The target was an ABC transporter permease from Gelidibacter, possibly a single domain of it.

Target sequence: MKALEIPITDLDSIKKLIPHREPMIMVDSLLEFNDGEALVGFTILKDNIFLNNDEFSETGLIEHMAQAAALYIGFKNHTKEQSAKEGFIASIKKLNIQMLPKVDQVITTEVSIIHEIMHMSTVKLSTFSNGIEIANAQMNTVLKEDE

Starting minibinder sequence: DNDTYEVVRIEIPKEEFDELFGDDKEKLREFGDEVGKEVEGEDYEVAVSAHLLGEKTWVITIIIDLN

The two are predicted to dock like this:
């Protein structure tokens, strides 16, 4: 299997790393990856299911953040030739939203692993538009075992 | 201005979702209210939504408004 190389900007390659599919895929690029950190991109297109009056909803932003965390994990595990896994996300502590993005905007999310124990992770997420932070969260995730 | 939330996101098999909630939006709302009560108590407003993740899994998103 050939290794995927950063940056990953084609959606077919992203789909190899996470199980999410249209219309419920809310990431489109993995721009940077380092030990314990990633930068994930997403362009909010006009057919996005989470748009309300051209604004990307809180629910959509939450899904984007969850999928950004999943993309980090998916890339980290990719060299093991494993299929993409669905994560179970138990909680998000202190989701702060300064601004919701709008249609046609590009957002980027910094993913930082704070703590990992067994199948659980604590992840810090910061979402930016035009270099300005528009949201941040601390997320606790539980990863499903392969079946 | 800064809006603050706590979120519980639950992935549930479609079959189990259909058995628990079916098309009954009030049952889903009551579930979200119960989760919000357990996490933060009854002082906060709760928004509940559900979306299909592919063909076999629902994602339930429970947003607790801390503002």
């Amino acid at each position: 299997m050939k290794a995927l190389e950063i940056p990953i900007t084609d959606l077919d390659s992203i789909k190899k790393l996470i199980p999410h599919r249209e219309p419920m895929i809310m990431v489109d690029s993995l721009l940077e990856f380092n030990d314990g950190e990633a930068l994930v991109g997403f362009t909010i297109l006009k057919d996005n299911i989470f748009l309300n009056n051209d604004e990307f909803s809180e629910t959509g932003l939450i899904e984007h953040m969850a999928q950004a965390a999943a993309l980090y994990i998916g890339f980290k595990n990719h060299t093991k030739e494993q299929s993409a896994k669905e994560g179970f996300i138990a909680s998000i502590k202190k989701l702060n939203i300064q601004m919701l993005p709008k249609v046609d905007q590009v957002i980027t999310t910094e993913v930082s692993i704070i703590h990992e124990i067994m199948h659980m992770s604590t992840v810090k997420l910061s979402t930016f538009s035009n270099g300005i932070e528009i949201a941040n969260a601390q997320m606790n995730t539980v990863l499903k075992e392969d079946e | 201005d800064n809006d603050t939330y706590e979120v519980v996101r639950i992935e549930i098999p479609k079959e189990e979702f259909d058995e628990l909630f079916g098309d009954d939006k009030e049952k889903l709302r009551e579930f979200g209210d119960e989760v919000g009560k357990e996490v933060e108590g009854e002082d906060y407003e709760v928004a509940v939504s559900a979306h299909l993740l592919g063909e076999k899994t629902w994602v339930i998103t429970i947003i607790i408004d801390l503002n």

All structures and effects on binding were computed, and none was tested experimentally.

## Mutant 1

The swap p.Ile63Val shortened a side chain on the binder's third strand that rested against target Ile62. The mutant was inferior by the score, so the starting design remained the parent. No reliable pose emerged, but the missing methyl group may have loosened a hydrophobic contact.

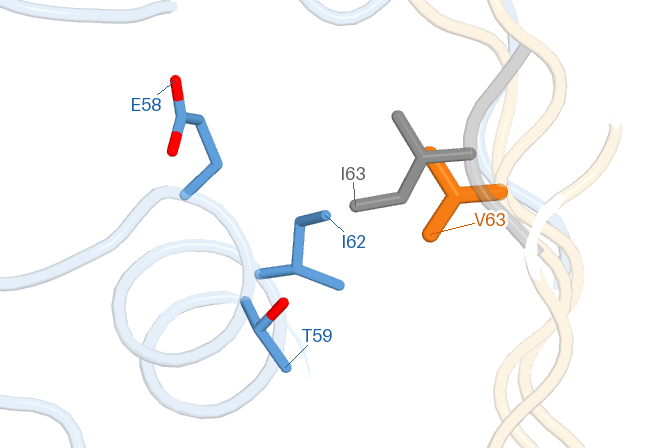
The p.Ile63Val site, with the old side chain gray, the new one orange, and target Glu58, Thr59 and Ile62 blue. The close-ups each come from a single predicted structure, whose polar contacts are dashed; only those that persist from model to model count as bonds in the text.

## Mutant 2

On the first strand, p.Tyr5His replaced a residue that touched target Glu58, Leu95 and Ile97 and shared a backbone hydrogen bond with Leu95. By the model, binding became less likely. The complex was uncertain, though the smaller, more polar histidine plausibly covered the two aliphatic residues less well.

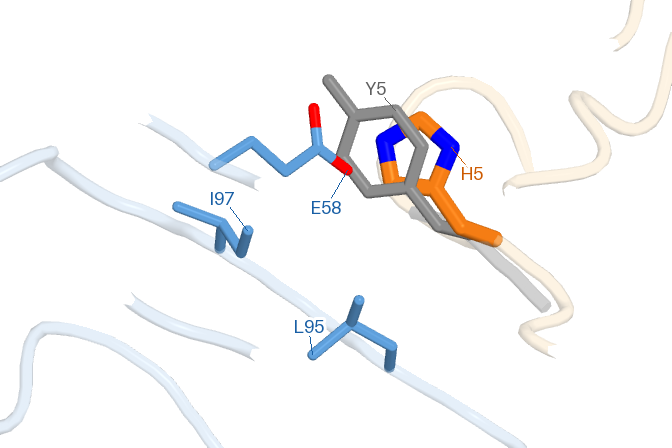
The p.Tyr5His swap beside target Glu58, Leu95 and Ile97.

## Mutant 3

Third-strand Val59 only grazed target Glu63 before p.Val59Glu. The score was about level, and the parent stayed. Glu59 lay against target His20 and hydrogen-bonded to it, but also sat near the negative Glu63. Repulsion may have offset the new bond, although several other contacts shifted too.

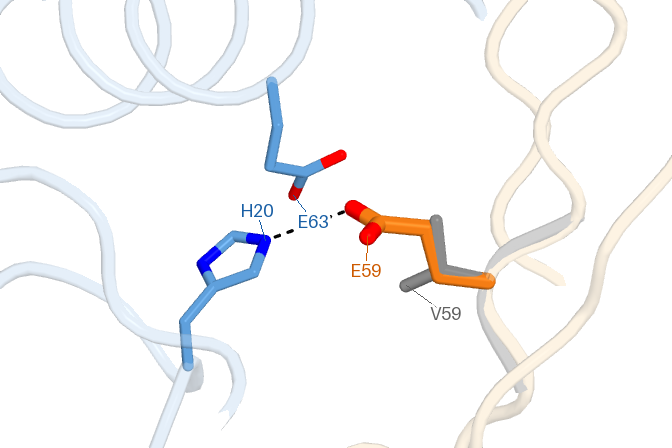
The p.Val59Glu swap near target His20 and Glu63, with the old binder laid onto the new pose.

## Mutant 4

The swap p.Glu11Ser removed a first-strand negative charge close to target Glu86. The model rated this mutant less likely to bind and could not place it reliably. Relieving repulsion would ordinarily help, so the contacts did not explain the result.

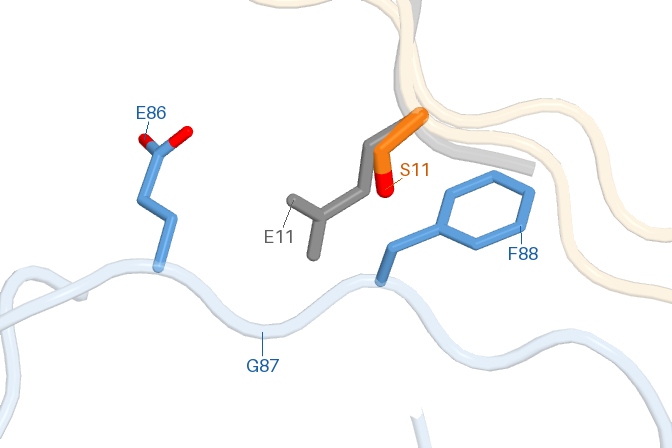
The p.Glu11Ser mutant laid onto the parent's pose, with target Glu86, Gly87 and Phe88.

## Mutant 5

On the second strand, p.Ala47Arg replaced an alanine with no consistent target contact. Superior by the score, this mutant became the parent. Arg47 formed a salt bridge with target Glu58, and binder Asn2 gained a hydrogen bond to target Asn96. A longer polar side chain may have suited this site, though the comparison did not establish that the bridge was responsible.

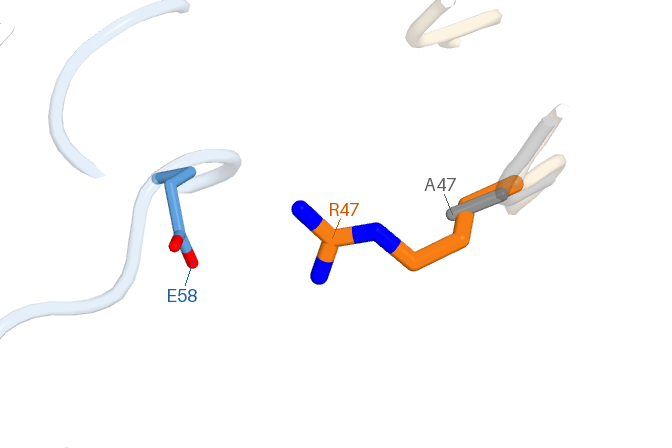
The p.Ala47Arg swap and target Glu58.

## Mutant 6

The swap p.Asp3Lys reversed the charge of a first-strand residue whose backbone hydrogen-bonded to that of target Ile97. Binding was more likely by the model, and Lys3 was carried forward. The backbone bond persisted, while binder Asn2 lost its bond to target Asn96. No new contact explained the gain; a positive charge perhaps suited the surroundings of target Glu58.

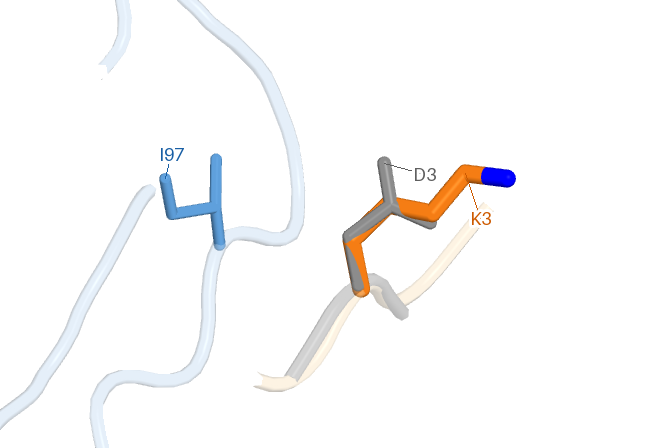
The p.Asp3Lys swap next to target Ile97.

## Mutant 7

Before p.Arg9Asn, first-strand Arg9 formed a salt bridge with target Glu63 and leaned on Ala66. The mutant was far inferior by the score and was dropped. Its pose was unresolved, but a short, neutral asparagine probably supplied neither the reach nor the charge of arginine.

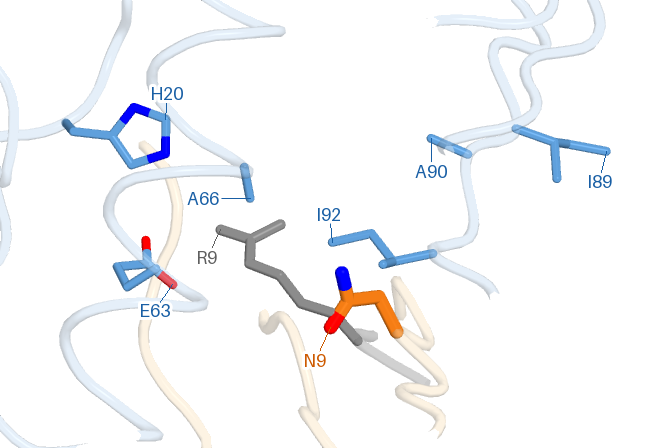
The p.Arg9Asn swap among target His20, Glu63, Ala66, Ile89, Ala90 and Ile92.

## Mutant 8

The swap p.Leu53Tyr enlarged a second-strand residue touching target His20 and Met24. The modeled likelihood of binding hardly changed, and leucine was retained. Tyrosine kept both contacts, while binder Glu11 gained a backbone hydrogen bond with target Phe88. The site appeared to accommodate a ring without rewarding it.

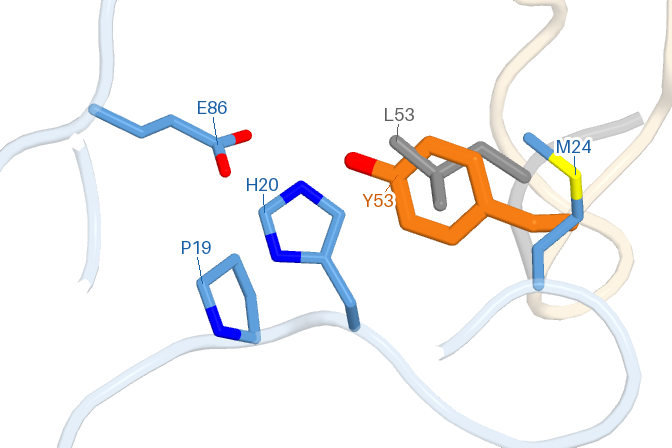
The p.Leu53Tyr swap with target Pro19, His20, Met24 and Glu86.

## Mutant 9

The swap p.Tyr5Asn removed a tyrosine that, in this parent, hydrogen-bonded to target Glu58 besides lying against Glu58, Leu95 and Ile97. By the model, the mutant was much less likely to bind. It had no dependable pose. Together with the histidine result, this suggested a need for tyrosine's broad ring and possibly its hydroxyl.

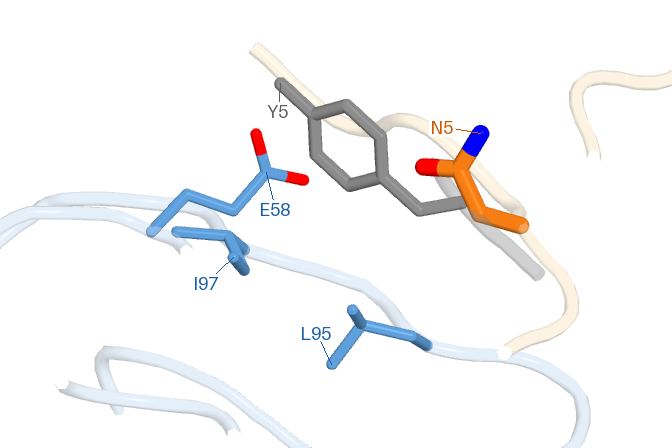
The p.Tyr5Asn swap facing target Glu58, Leu95 and Ile97.

## Mutant 10

First-strand Val7, changed by p.Val7Tyr, nestled among target Ile62, Ile92 and Leu95 and paired with the backbone of Ile92. The score placed the mutant far below the parent. No trustworthy complex was obtained; tyrosine was probably too bulky for this hydrophobic cluster.

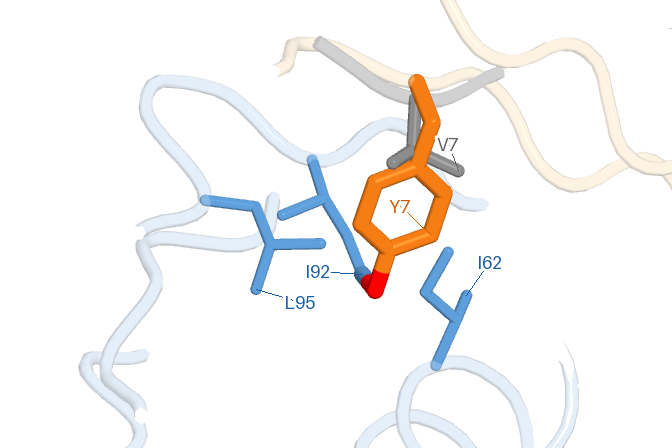
The p.Val7Tyr swap amid target Ile62, Ile92 and Leu95.

## Mutant 11

At the binder's N-terminus, p.Asp1Glu lengthened a residue that just brushed target Ile97 and Gln98. The two designs were comparable by the score, so Asp1 stayed. Glutamate made equally little contact, consistent with a conservative change at the edge of the interface.

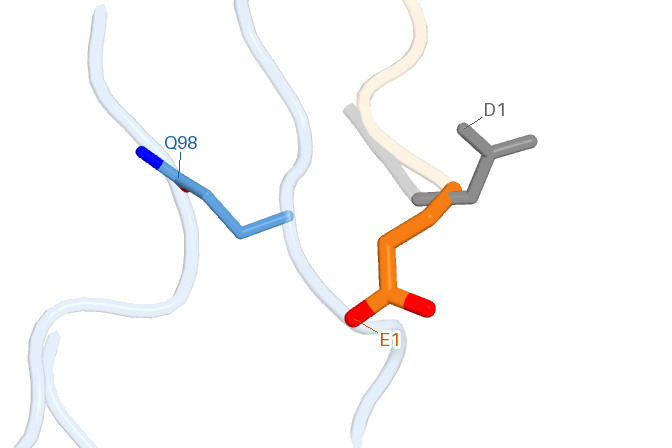
The p.Asp1Glu swap near target Gln98.

## Mutant 12

The swap p.Lys3Thr replaced the lysine whose backbone paired with target Ile97. Modeled binding became much less likely, and the parent was kept. Threonine preserved that pairing and even added a hydrogen bond to the Ile97 backbone, so the contacts did not account for the drop. Loss of the positive charge or branching near the backbone may have contributed.

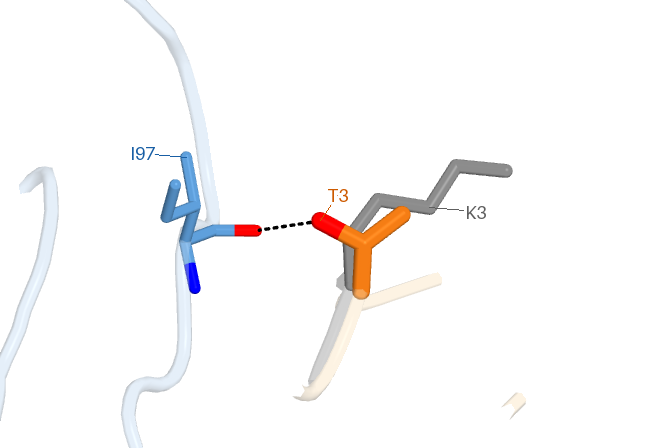
The p.Lys3Thr swap alongside target Ile97.

## Mutant 13

On the second strand, p.Gly54Asn added a side chain where glycine had made no lasting target contact. The mutant was far superior by the score and became the parent. Asn54 hydrogen-bonded to the backbone of target Pro19 and rested against Arg21. Binder Leu53 lost contact with target Met24 but gained a backbone bond with Arg21, and binder Glu11 gained one with target Phe88. The amide probably helped fasten the strand to the target's Pro19–Arg21 loop.

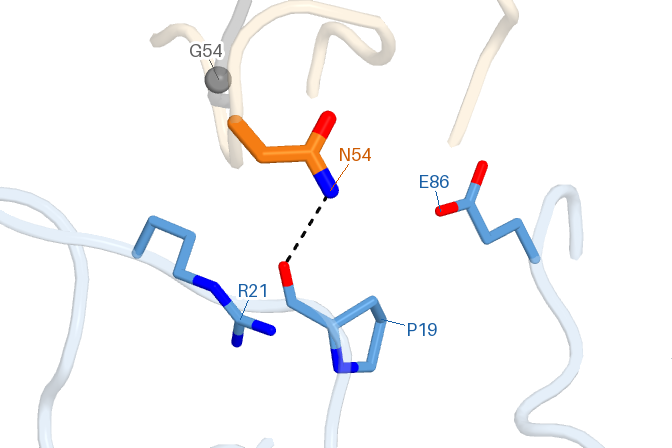
The p.Gly54Asn swap with target Pro19, Arg21 and Glu86.

## Mutant 14

The swap p.Lys3Ile put a hydrophobic residue at the position paired with the backbone of target Ile97. The result was inferior by the score, and lysine stayed. Again the backbone bond survived. Like threonine, isoleucine is neutral and beta-branched, which suggested a preference for lysine's charge or flexibility.

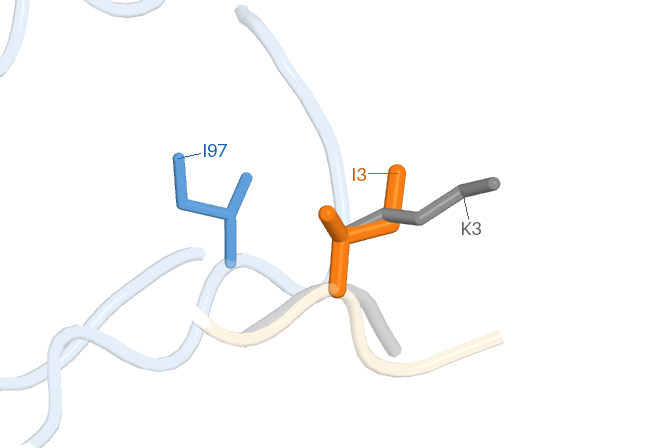
The p.Lys3Ile swap beside target Ile97.

## Mutant 15

With p.Arg47Glu, the binder's salt-bridge partner for target Glu58 became acidic. The model found the mutant about as likely to bind as the parent, which kept Arg47. Glu47 made no persistent target contact. The bridge thus seemed dispensable in this parent, and positive charge alone was a doubtful explanation for arginine's earlier advantage over alanine.

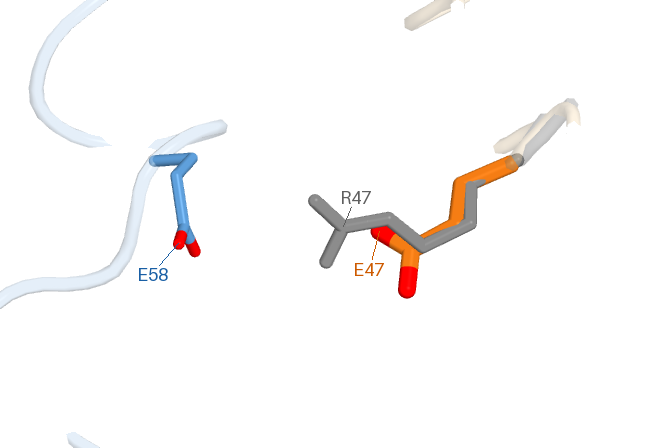
The p.Arg47Glu swap and target Glu58.

## Mutant 16

The swap p.Val7Phe introduced a ring where valine met target Ile62, Ile92 and Leu95. By the score, the mutant was greatly inferior. Phe7 touched target Ile62, Leu95 and Met139 but lost both the packing and the backbone bond with Ile92. Binder Glu6 also lost its salt bridge to target Lys93, and binder Glu11 its backbone bond with target Phe88. As with tyrosine, bulk was the likely cause, here apparently prying the paired strands apart.

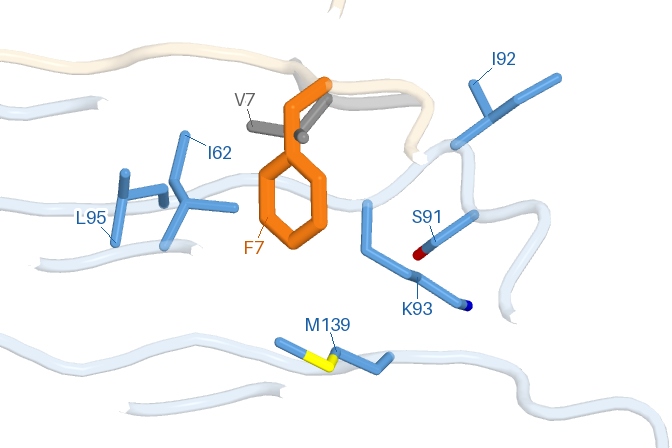
The p.Val7Phe swap among target Ile62, Ser91, Ile92, Lys93, Leu95 and Met139.

## Final design and target preferences

The best design was mutant 13, carrying p.Asp3Lys + p.Ala47Arg + p.Gly54Asn. By the model, it was far more likely to bind than the starting design, and its interface was predicted with confidence.

Final sequence: DNKTYEVVRIEIPKEEFDELFGDDKEKLREFGDEVGKEVEGEDYEVRVSAHLLNEKTWVITIIIDLN

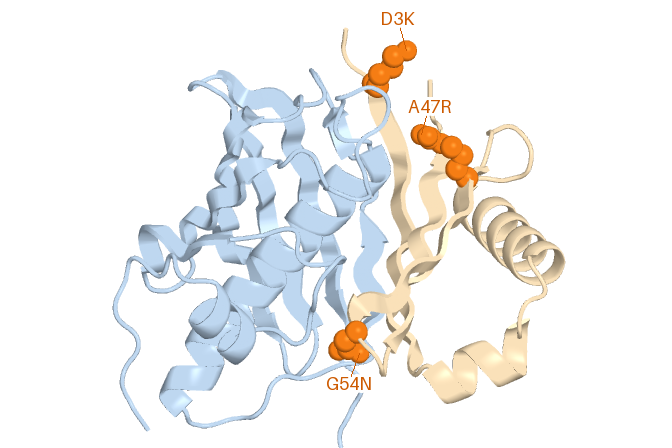
The whole final complex, with the target pale blue, the binder pale orange, and the side chains of p.Asp3Lys + p.Ala47Arg + p.Gly54Asn as orange spheres.

The predictions favored a binder whose first strand paired through backbone hydrogen bonds at positions 3, 5, 7, 9 and 11 with target Ile97, Leu95, Ile92, Ala90 and Phe88, respectively. Along it, they preferred a flexible, positive lysine at 3, a broad tyrosine ring at 5, a compact hydrophobic valine at 7, an arginine reaching target Glu63 at 9, and glutamate over serine at 11. On the other strands, they favored isoleucine at 63 against target Ile62 and an asparagine amide at 54 bonded to the backbone of target Pro19.

Binder positions 1, 53 and 59 tolerated the alternatives tried, and position 47 accepted either charge once Asn54 was present. The changes to avoid, by the model, were aromatic bulk at 7, smaller side chains at 5, 9, 11 or 63, and acidic or beta-branched residues at 3.